Nanobody design against a DUF5783 family protein from Halobacteria

This site poses a mixed chemical problem. The largely helical surface of the target, a DUF5783 family protein from Halobacteria, sets acidic and amide side chains beside exposed aromatic rings. A binder has to cover the rings without stranding the polar groups, which are costly to pull out of water.

Target sequence: MATFDPEKFEDKYVHYFPELQRAYKNAFNRINEQYDSTLVHAIDQQVLNESEPFYEEGEFRIELPDDPYDRITGVVVEEEQFETVLEAHIEAIEAELERVFNI

Starting nanobody sequence: QVQLVESGGGLVQAGGSLRLSCAASGFTFRIAAMHWYRQAPGKEREWVAAINSGTGRTHYADSVKGRFTISRDNAKNTVYLQMNSLKPEDTAVYYCNVRYRPKSSSPSQYWGQGTQVTVSA

Predicted starting complex, target first:
Amino acid sequence: MATFDPEKFEDKYVHYFPELQRAYKNAFNRINEQYDSTLVHAIDQQVLNESEPFYEEGEFRIELPDDPYDRITGVVVEEEQFETVLEAHIEAIEAELERVFNI
Amino acid sequence: QVQLVESGGGLVQAGGSLRLSCAASGFTFRIAAMHWYRQAPGKEREWVAAINSGTGRTHYADSVKGRFTISRDNAKNTVYLQMNSLKPEDTAVYYCNVRYRPKSSSPSQYWGQGTQVTVSA
């Protein structure tokens, strides 16, 4: 497979669709095994489905929608626990992106 | 439910023009990446053009660069393919495709039913 190209990541859905799918799936599976599954699903479906990955200054960064905690419905969770799991999930996505692109 | 409905296909003489439309529903159109593909009889489906949801940046297959233009109208939830200087080798069924995150952070893709374009010599 060709080397990761940051310029191609500007149009990631054109150039890197399978890689994105793999990274997000693997990240979800890891987090879902480590934390409360109901909360992990809610974060995935109600917050991270509106997020966007970028590659900037040599690193991946996940841009979140506004007011992430306020988007959660159907789950009772304290804001501190929500932030802990969200941060872990974001870090897992970034790590899987590095793994999938071999960087 | 994601739906993509292509229209605007037809029969045109070589050198002519057509404008294809893809009306989209069942998802947040503004955040979706939209693509056109085509498939000629007996050939594999090939990518034609894409427009990114974020930057609006467009990309084209080499065989259509300079002749085809992809665009989107977020107010109408519609993506277009303006096809100019058509050649017989452009004859194919043209498909609209969307890639986005409908139910989870993992991206998914969906296809339209296609619209026939036939370019006569």

All structures and all effects on binding described here are computed predictions, not measurements. Residues are numbered sequentially along each chain rather than by an antibody scheme. Every mutation is in the binder, and each variant is compared with the parent sequence, the best design up to that point.

1. The first variant combines Arg57 to Ser in CDR2 with Arg101 to Lys and Ser108 to Thr in CDR3. Arg57 forms a salt bridge with target Asp11, and Ser108 grazes target Phe17 and Gln21. Arg101 pairs with target Glu52, hydrogen bonds to the target's Tyr13 and Ser51 backbone, and touches its Asn49. Predicted engagement with the target likely fades. No reliable bound structure emerges, and the mutations cannot be judged separately.

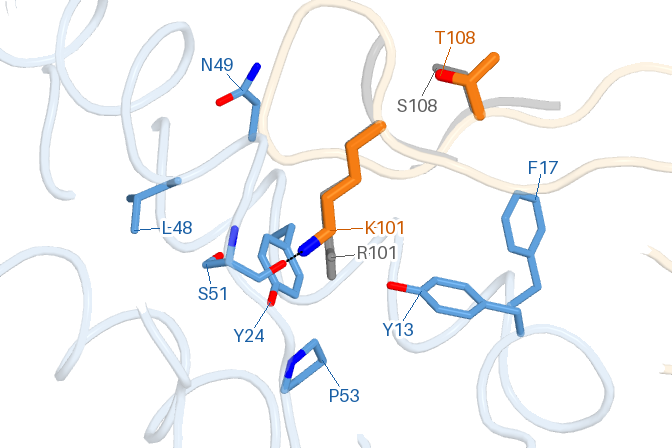
Arg101 to Lys and Ser108 to Thr near target Tyr13, Phe17 and Ser51, with old side chains gray, new ones orange and target residues blue. Dashes in these pictures mark polar contacts in a single prediction; only those that persist from model to model count as bonds in the text.

2. Ser104 to Gly removes a CDR3 side chain that only brushes target Asp44, Gln45 and Asn49. With this mutation, binding is predicted to go down. The model cannot place the binder with confidence. Such light contacts explain little, but glycine may make the loop too flexible.

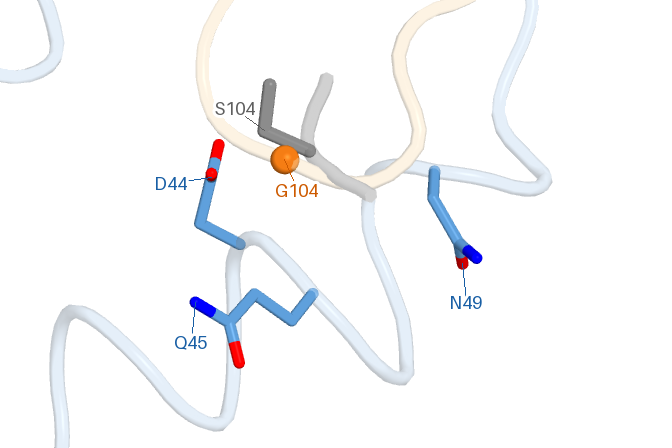
Ser104 to Gly beside target Asp44, Gln45 and Asn49.

3. Ser108 to Tyr puts a large ring where serine skims target Phe17 and Gln21. Benchmarked against the parent sequence, the variant ranks lower for predicted binding. Its placement is uncertain; there may be too little room for tyrosine.

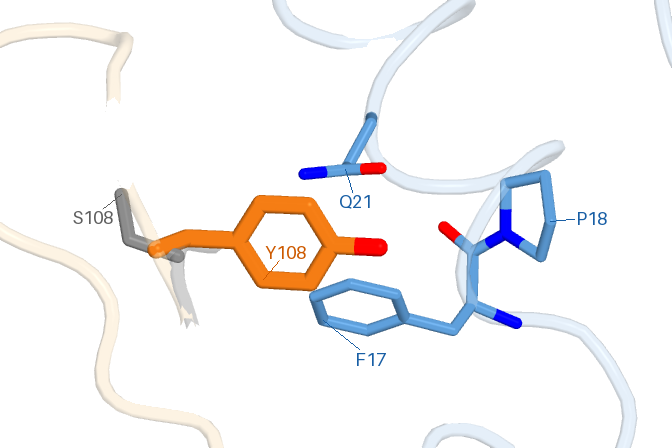
Ser108 to Tyr, laid onto the parent's pose, near target Phe17, Pro18 and Gln21.

4. His59 to Glu in CDR2 comes with Ser108 to Lys and Gln109 to Leu in CDR3. His59 hydrogen bonds to target Asp11 and rests against target Val14, while Gln109 and, lightly, Ser108 touch target Phe17. The variant's modelled binding underperforms the parent sequence. No dependable complex results. Repulsion between Glu59 and target Asp11 is plausible, though this combination does not isolate it.

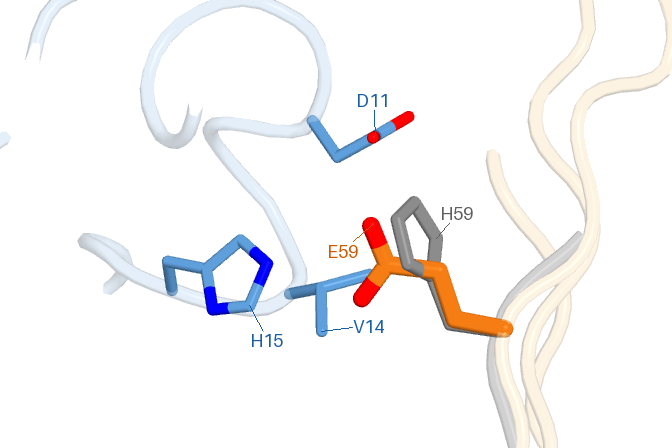
His59 to Glu, laid onto the parent's pose, near target Asp11, Val14 and His15.

5. Arg57 to Tyr replaces the salt-bridge partner of target Asp11 with a neutral ring. The binder carrying it is expected to fall short of the parent sequence. Its position on the target is unresolved, and a bulky aromatic group may suit this acidic patch poorly.

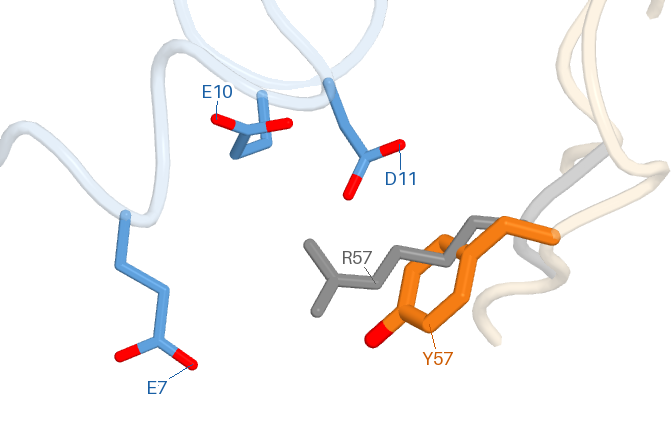
Arg57 to Tyr, laid onto the parent's pose, near target Glu7, Glu10 and Asp11.

6. Arg101 to Lys, now alone, keeps the positive charge at a position touching target Tyr13, Asn49, Ser51 and Glu52. Engagement likely weakens in the prediction. No convincing arrangement is found. Charge alone is apparently insufficient: lysine lacks the flat, broad end that lets arginine lie against a ring while donating hydrogen bonds.

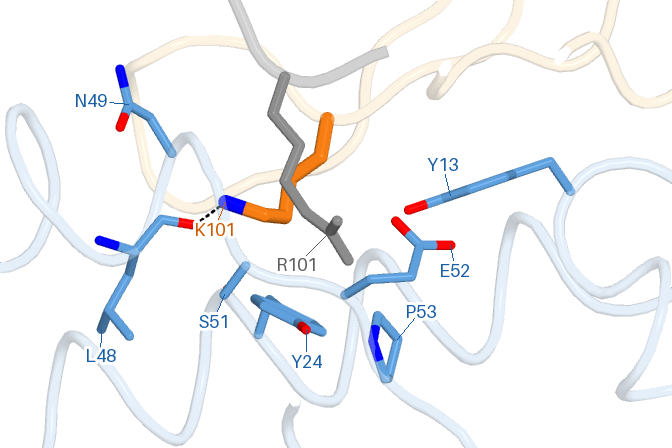
Arg101 to Lys among target Tyr13, Asn49, Ser51 and Glu52.

7. Arg99 to Asp, Arg101 to Met and Pro107 to Leu all fall in CDR3. Arg99 hydrogen bonds to the target's Tyr13 backbone and lies against its Phe17, and Arg101 bridges to target Glu52. Pro107 covers target Tyr13, Phe17 and Gln21. If these mutations are applied, computed binding drops. The docking is uncertain. Losing positive charges and adding a negative one probably suits an acidic target badly, although the proline change could also contribute.

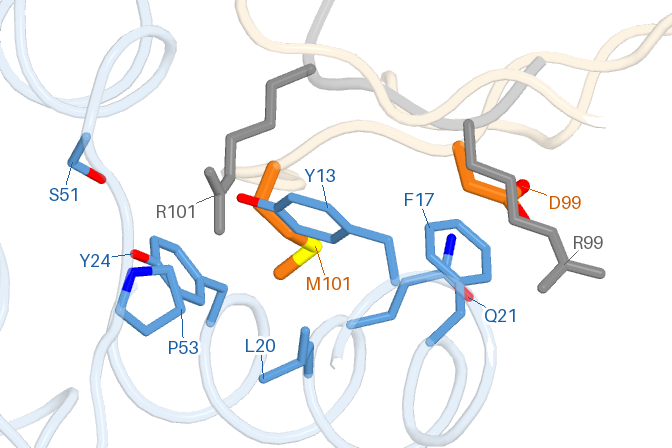
Arg101 to Met and Arg99 to Asp near target Tyr13, Phe17 and Ser51.

8. Asn52 to Ser in CDR2 joins Arg99 to Ile and Ser104 to Gly. Asn52 hydrogen bonds to target Asp11, Arg99 to the target's Tyr13 backbone, and Ser104 sits loosely by target Asp44. Against the parent sequence, the variant ranks lower for predicted binding. It has no trustworthy pose. Gly104 is already unfavorable alone, so little can be said about the other mutations.

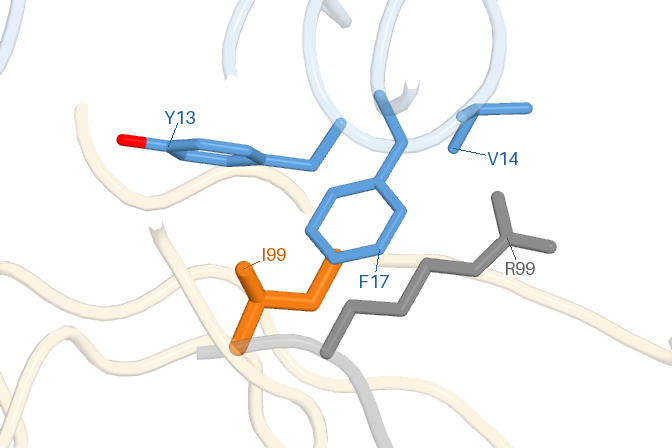
Arg99 to Ile near target Tyr13, Val14 and Phe17.

9. Pro107 to Met changes a residue that nestles against target Tyr13, Phe17 and Gln21 and hydrogen bonds to the last through its backbone. The variant's predicted binding trails the parent sequence. The complex is poorly defined. In this arrangement of the loop, proline's compact, rigid ring may fit better than a long, flexible chain.

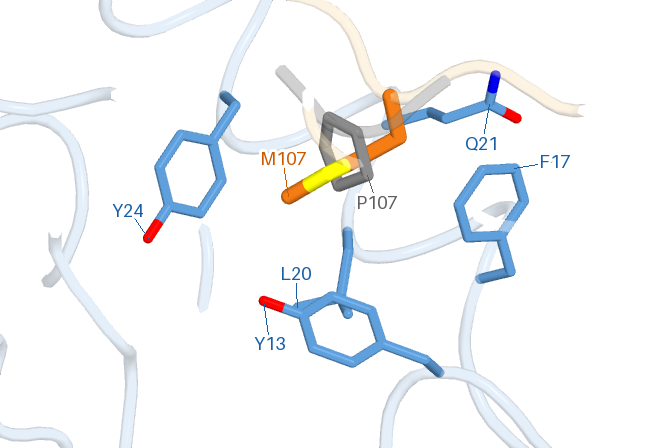
Pro107 to Met near target Tyr13, Phe17 and Gln21.

10. Thr55 to Arg adds a positive charge in CDR2, where threonine just reaches target Glu10 and Asp11. This binder is predicted to underperform the parent sequence. The model settles on no clear binding mode, and the contacts do not explain why. Nearby acids evidently do not guarantee a gain from arginine.

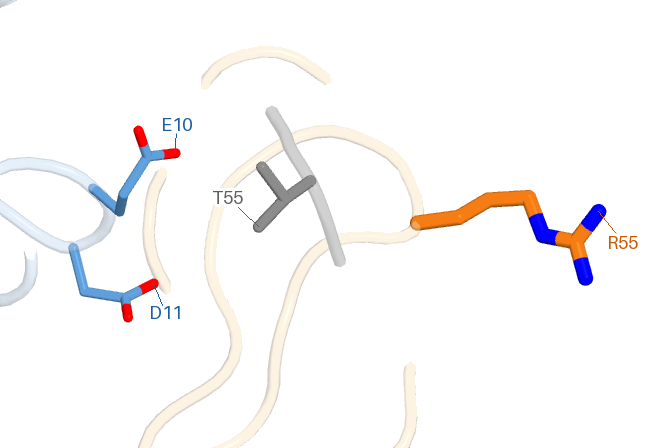
Thr55 to Arg, laid onto the parent's pose, beside target Glu10 and Asp11.

11. His35 to Leu in CDR1 accompanies Arg101 to Tyr and Ser106 to Ile in CDR3. His35 touches target Val14, Arg101 makes its polar contacts around target Tyr13 and Glu52, and Ser106 grazes target Gln21 and Tyr24. Predicted engagement likely remains steady, and the parent sequence is kept. Leu35 has no stable contact, but Tyr101 lies against target Tyr13, Tyr24 and Asn49. Ile106 meets target Tyr24 and Lys25, and binder Ile31 now reaches target Glu50. The new packing may offset the lost polar bonds.

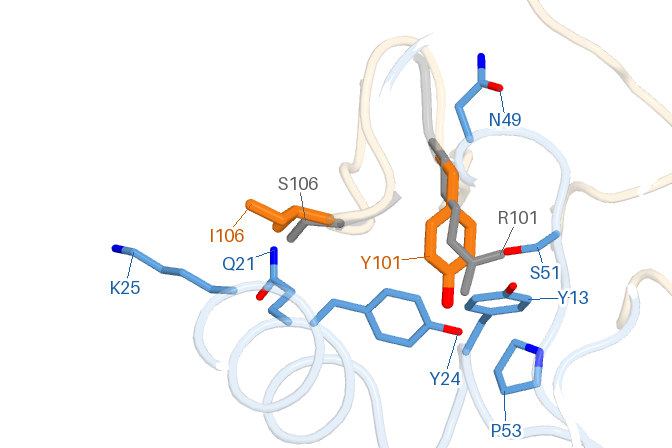
Arg101 to Tyr and Ser106 to Ile near target Tyr13, Tyr24, Lys25 and Asn49.

12. Arg99 to Ile, Ser104 to Gly and Ser106 to Pro alter CDR3 together. Arg99 contacts target Tyr13 and Phe17, while the serines lightly touch the target around Asp44 and Gln21, respectively. With these mutations, binding is expected to decline. No firm pose is obtained. Gly104 could account for this, though the new proline may also distort the loop.

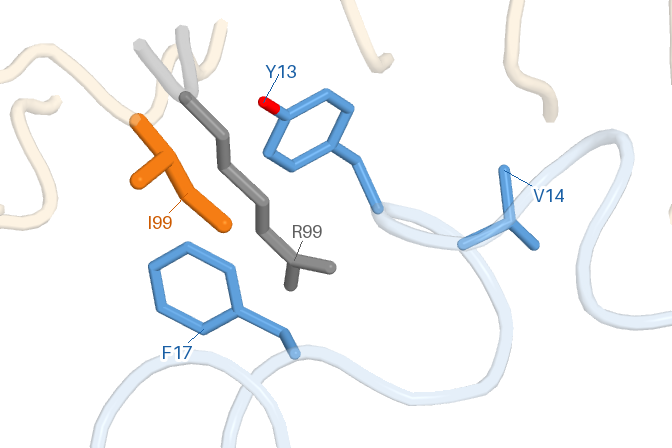
Arg99 to Ile, laid onto the parent's pose, near target Tyr13, Val14 and Phe17.

13. Asn52 to His, Arg101 to Lys and Ser104 to Lys replace a hydrogen-bond partner of target Asp11, a salt-bridge partner of target Glu52 and a loose neighbor of target Asp44. Compared with the parent sequence, the variant ranks lower in computed binding. Its orientation is unreliable. Lys101 is unfavorable alone, and the accompanying mutations do not rescue it.

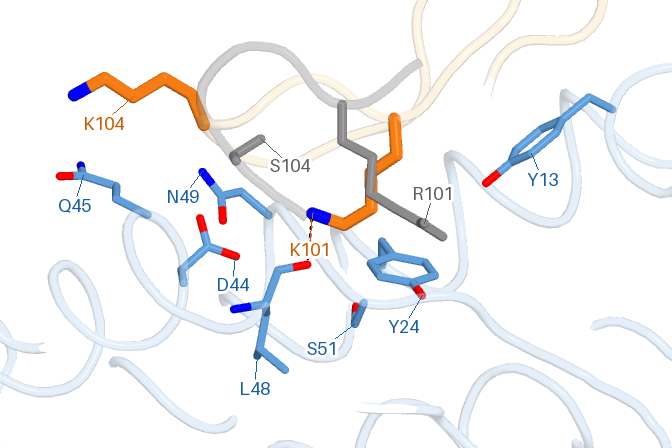
Arg101 to Lys and Ser104 to Lys near target Tyr13, Asp44, Asn49 and Ser51.

14. Ala33 to Arg enlarges a CDR1 residue whose methyl group sits against target Tyr13. The variant's modelled binding falls below that of the parent sequence. No credible complex forms in the model, probably because arginine crowds a close contact.

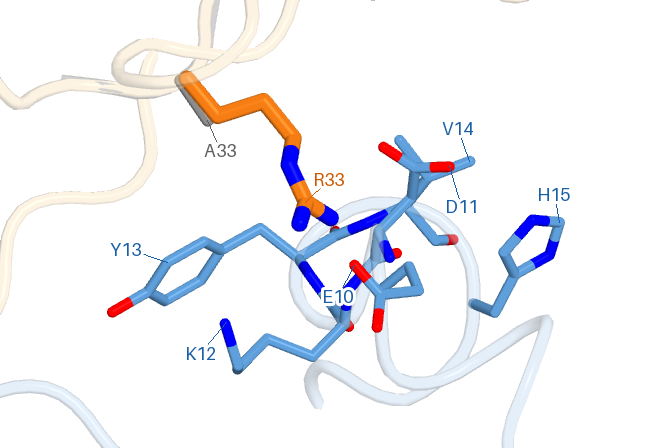
Ala33 to Arg, laid onto the parent's pose, near target Asp11, Tyr13 and Val14.

15. Arg57 to Phe and Arg101 to Lys, at the partners of target Asp11 and Glu52, come with Ser105 to Thr in CDR3. Ser105 hydrogen bonds to target Asp44 and touches target Tyr24 and Leu48. This binder is predicted to underperform the parent sequence. Its placement is again doubtful. The result agrees with the earlier ones for Lys101 and for a ring at position 57, and leaves the effect of Thr105 unknown.

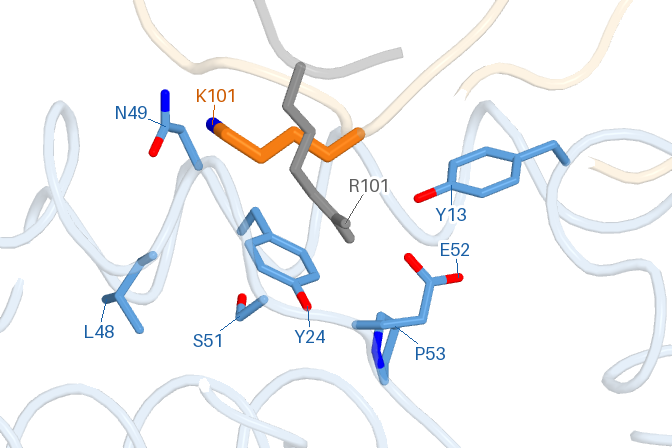
Arg101 to Lys, laid onto the parent's pose, near target Tyr13, Ser51 and Glu52.

16. Arg99 to Lys keeps the charge of the residue that touches target Phe17 and hydrogen bonds to the target's Tyr13 backbone. Predicted engagement likely intensifies, and this variant becomes the parent sequence. Lys99 still lies against Phe17, while binder His35 takes over the backbone hydrogen bond and binder Pro102 gains contact with target Tyr13. The slimmer side chain may let its neighbors settle closer to the target.

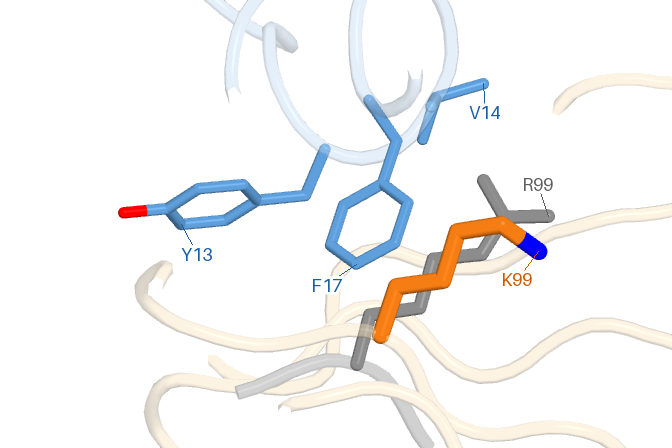
Arg99 to Lys near target Tyr13, Val14 and Phe17.

17. Ser105 to Leu puts a hydrophobic side chain on a residue that hydrogen bonds to target Asp44 through both backbone and hydroxyl. If it is applied, predicted binding rises sharply, and Leu105 is carried forward with Lys99. Leucine gives up those bonds and rests against target Phe28. Covering this ring is probably worth more than polar bonds that water can readily replace.

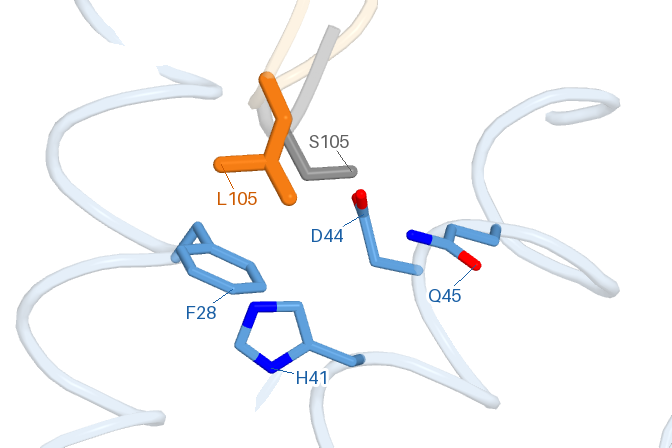
Ser105 to Leu near target Phe28, His41, Asp44 and Gln45.

18. Ser104 to Gly returns in a changed setting: Ser104 now hydrogen bonds to the target's Asp44 and Tyr24 backbone and touches its Phe28. Benchmarked against the parent sequence, the variant ranks far lower for predicted binding. No well-defined pose remains. Serine appears to have become an anchor, and glycine both removes its hydroxyl and loosens the loop.

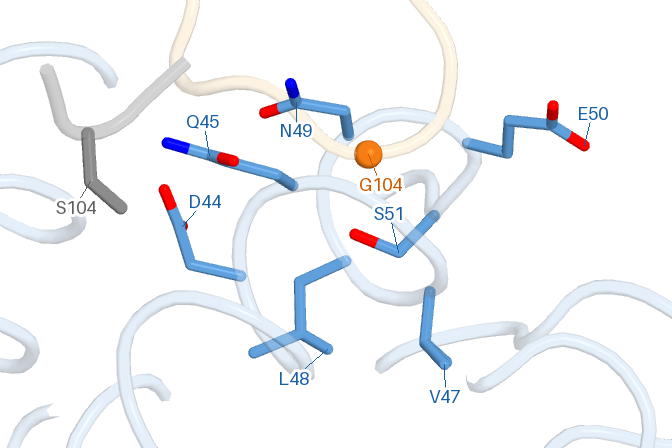
Ser104 to Gly, laid onto the parent's pose, near target Asp44, Gln45 and Leu48.

19. Arg57 to Asn is combined with Tyr100 to Asp and Pro107 to Glu in CDR3. Arg57 here forms salt bridges with target Glu10 and Asp11. Tyr100 only grazes target Tyr13 and Phe17, and Pro107 now merely brushes target Gln21. The variant's predicted binding outperforms the parent sequence, and all the mutations are kept. Asn57 hydrogen bonds to target Asp11 and lies against it, while Asp100 and Glu107 stay peripheral. Binder Asn52 gains a hydrogen bond to the target's Glu10 backbone, and binder Arg101 shifts its packing from target Glu50 to Tyr13 and Glu52. A compact amide may fit the acidic patch well, but no single mutation can be credited.

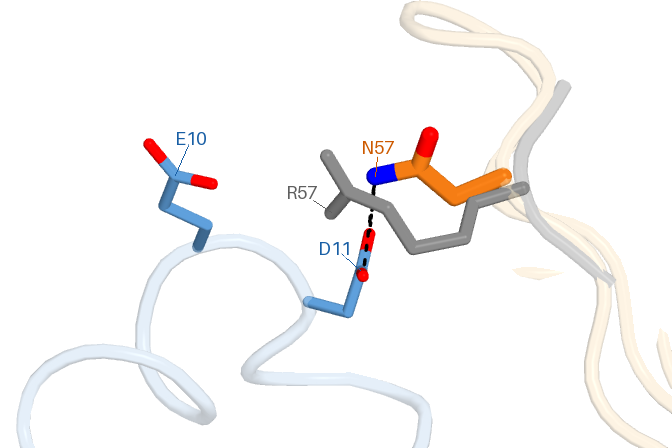
Arg57 to Asn beside target Glu10 and Asp11.

This last variant is the best overall, with a confidently modelled interface and predicted binding far above the start. It carries Arg57 to Asn, Arg99 to Lys, Tyr100 to Asp, Ser105 to Leu and Pro107 to Glu.

Final sequence: QVQLVESGGGLVQAGGSLRLSCAASGFTFRIAAMHWYRQAPGKEREWVAAINSGTGNTHYADSVKGRFTISRDNAKNTVYLQMNSLKPEDTAVYYCNVKDRPKSLSESQYWGQGTQVTVSA

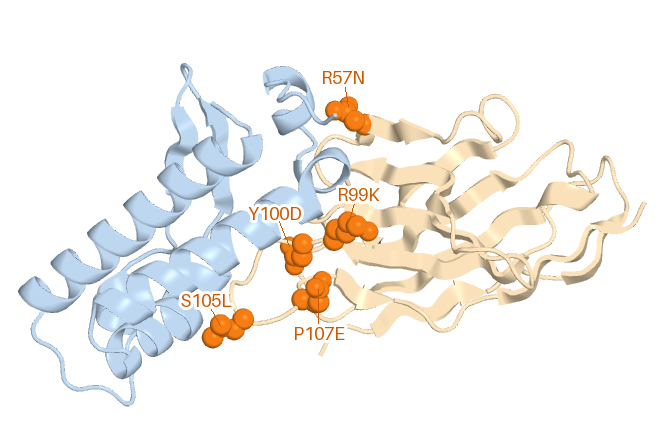
The final complex, with the target pale blue, the binder pale orange and side chains that differ from the start as orange spheres.

Around target Asp11, the predictions favor compact hydrogen-bonding side chains, supplied by binder Asn52, Asn57 and His59. A salt bridge from position 57 is not required. Target Tyr13 and Val14 are met by small Ala33 and Ala50, with His35 bonding to the Tyr13 backbone.

In CDR3, the predictions favor lysine at 99 against target Phe17 and a flat side chain at 101 against target Tyr13: arginine, or possibly tyrosine, which is tested only in combination. Binder Pro102 fits among target Tyr13, Leu20, Gln21, Tyr24 and Pro53, while Ser108 and the loop backbone hydrogen bond to target Gln21. At the tip, Ser104 supplies the hydroxyl for target Asp44, and Leu105, the largest single predicted gain, covers target Phe28.

The predictions argue against glycine at 104, lysine at 101, arginine at 33 or 55, and aromatic rings at 57 or 108. Position 107 appears to depend on context, disfavoring methionine while it sits against the target's rings but accepting glutamate once it lies at the edge. Contacts therefore need rechecking after each accepted mutation.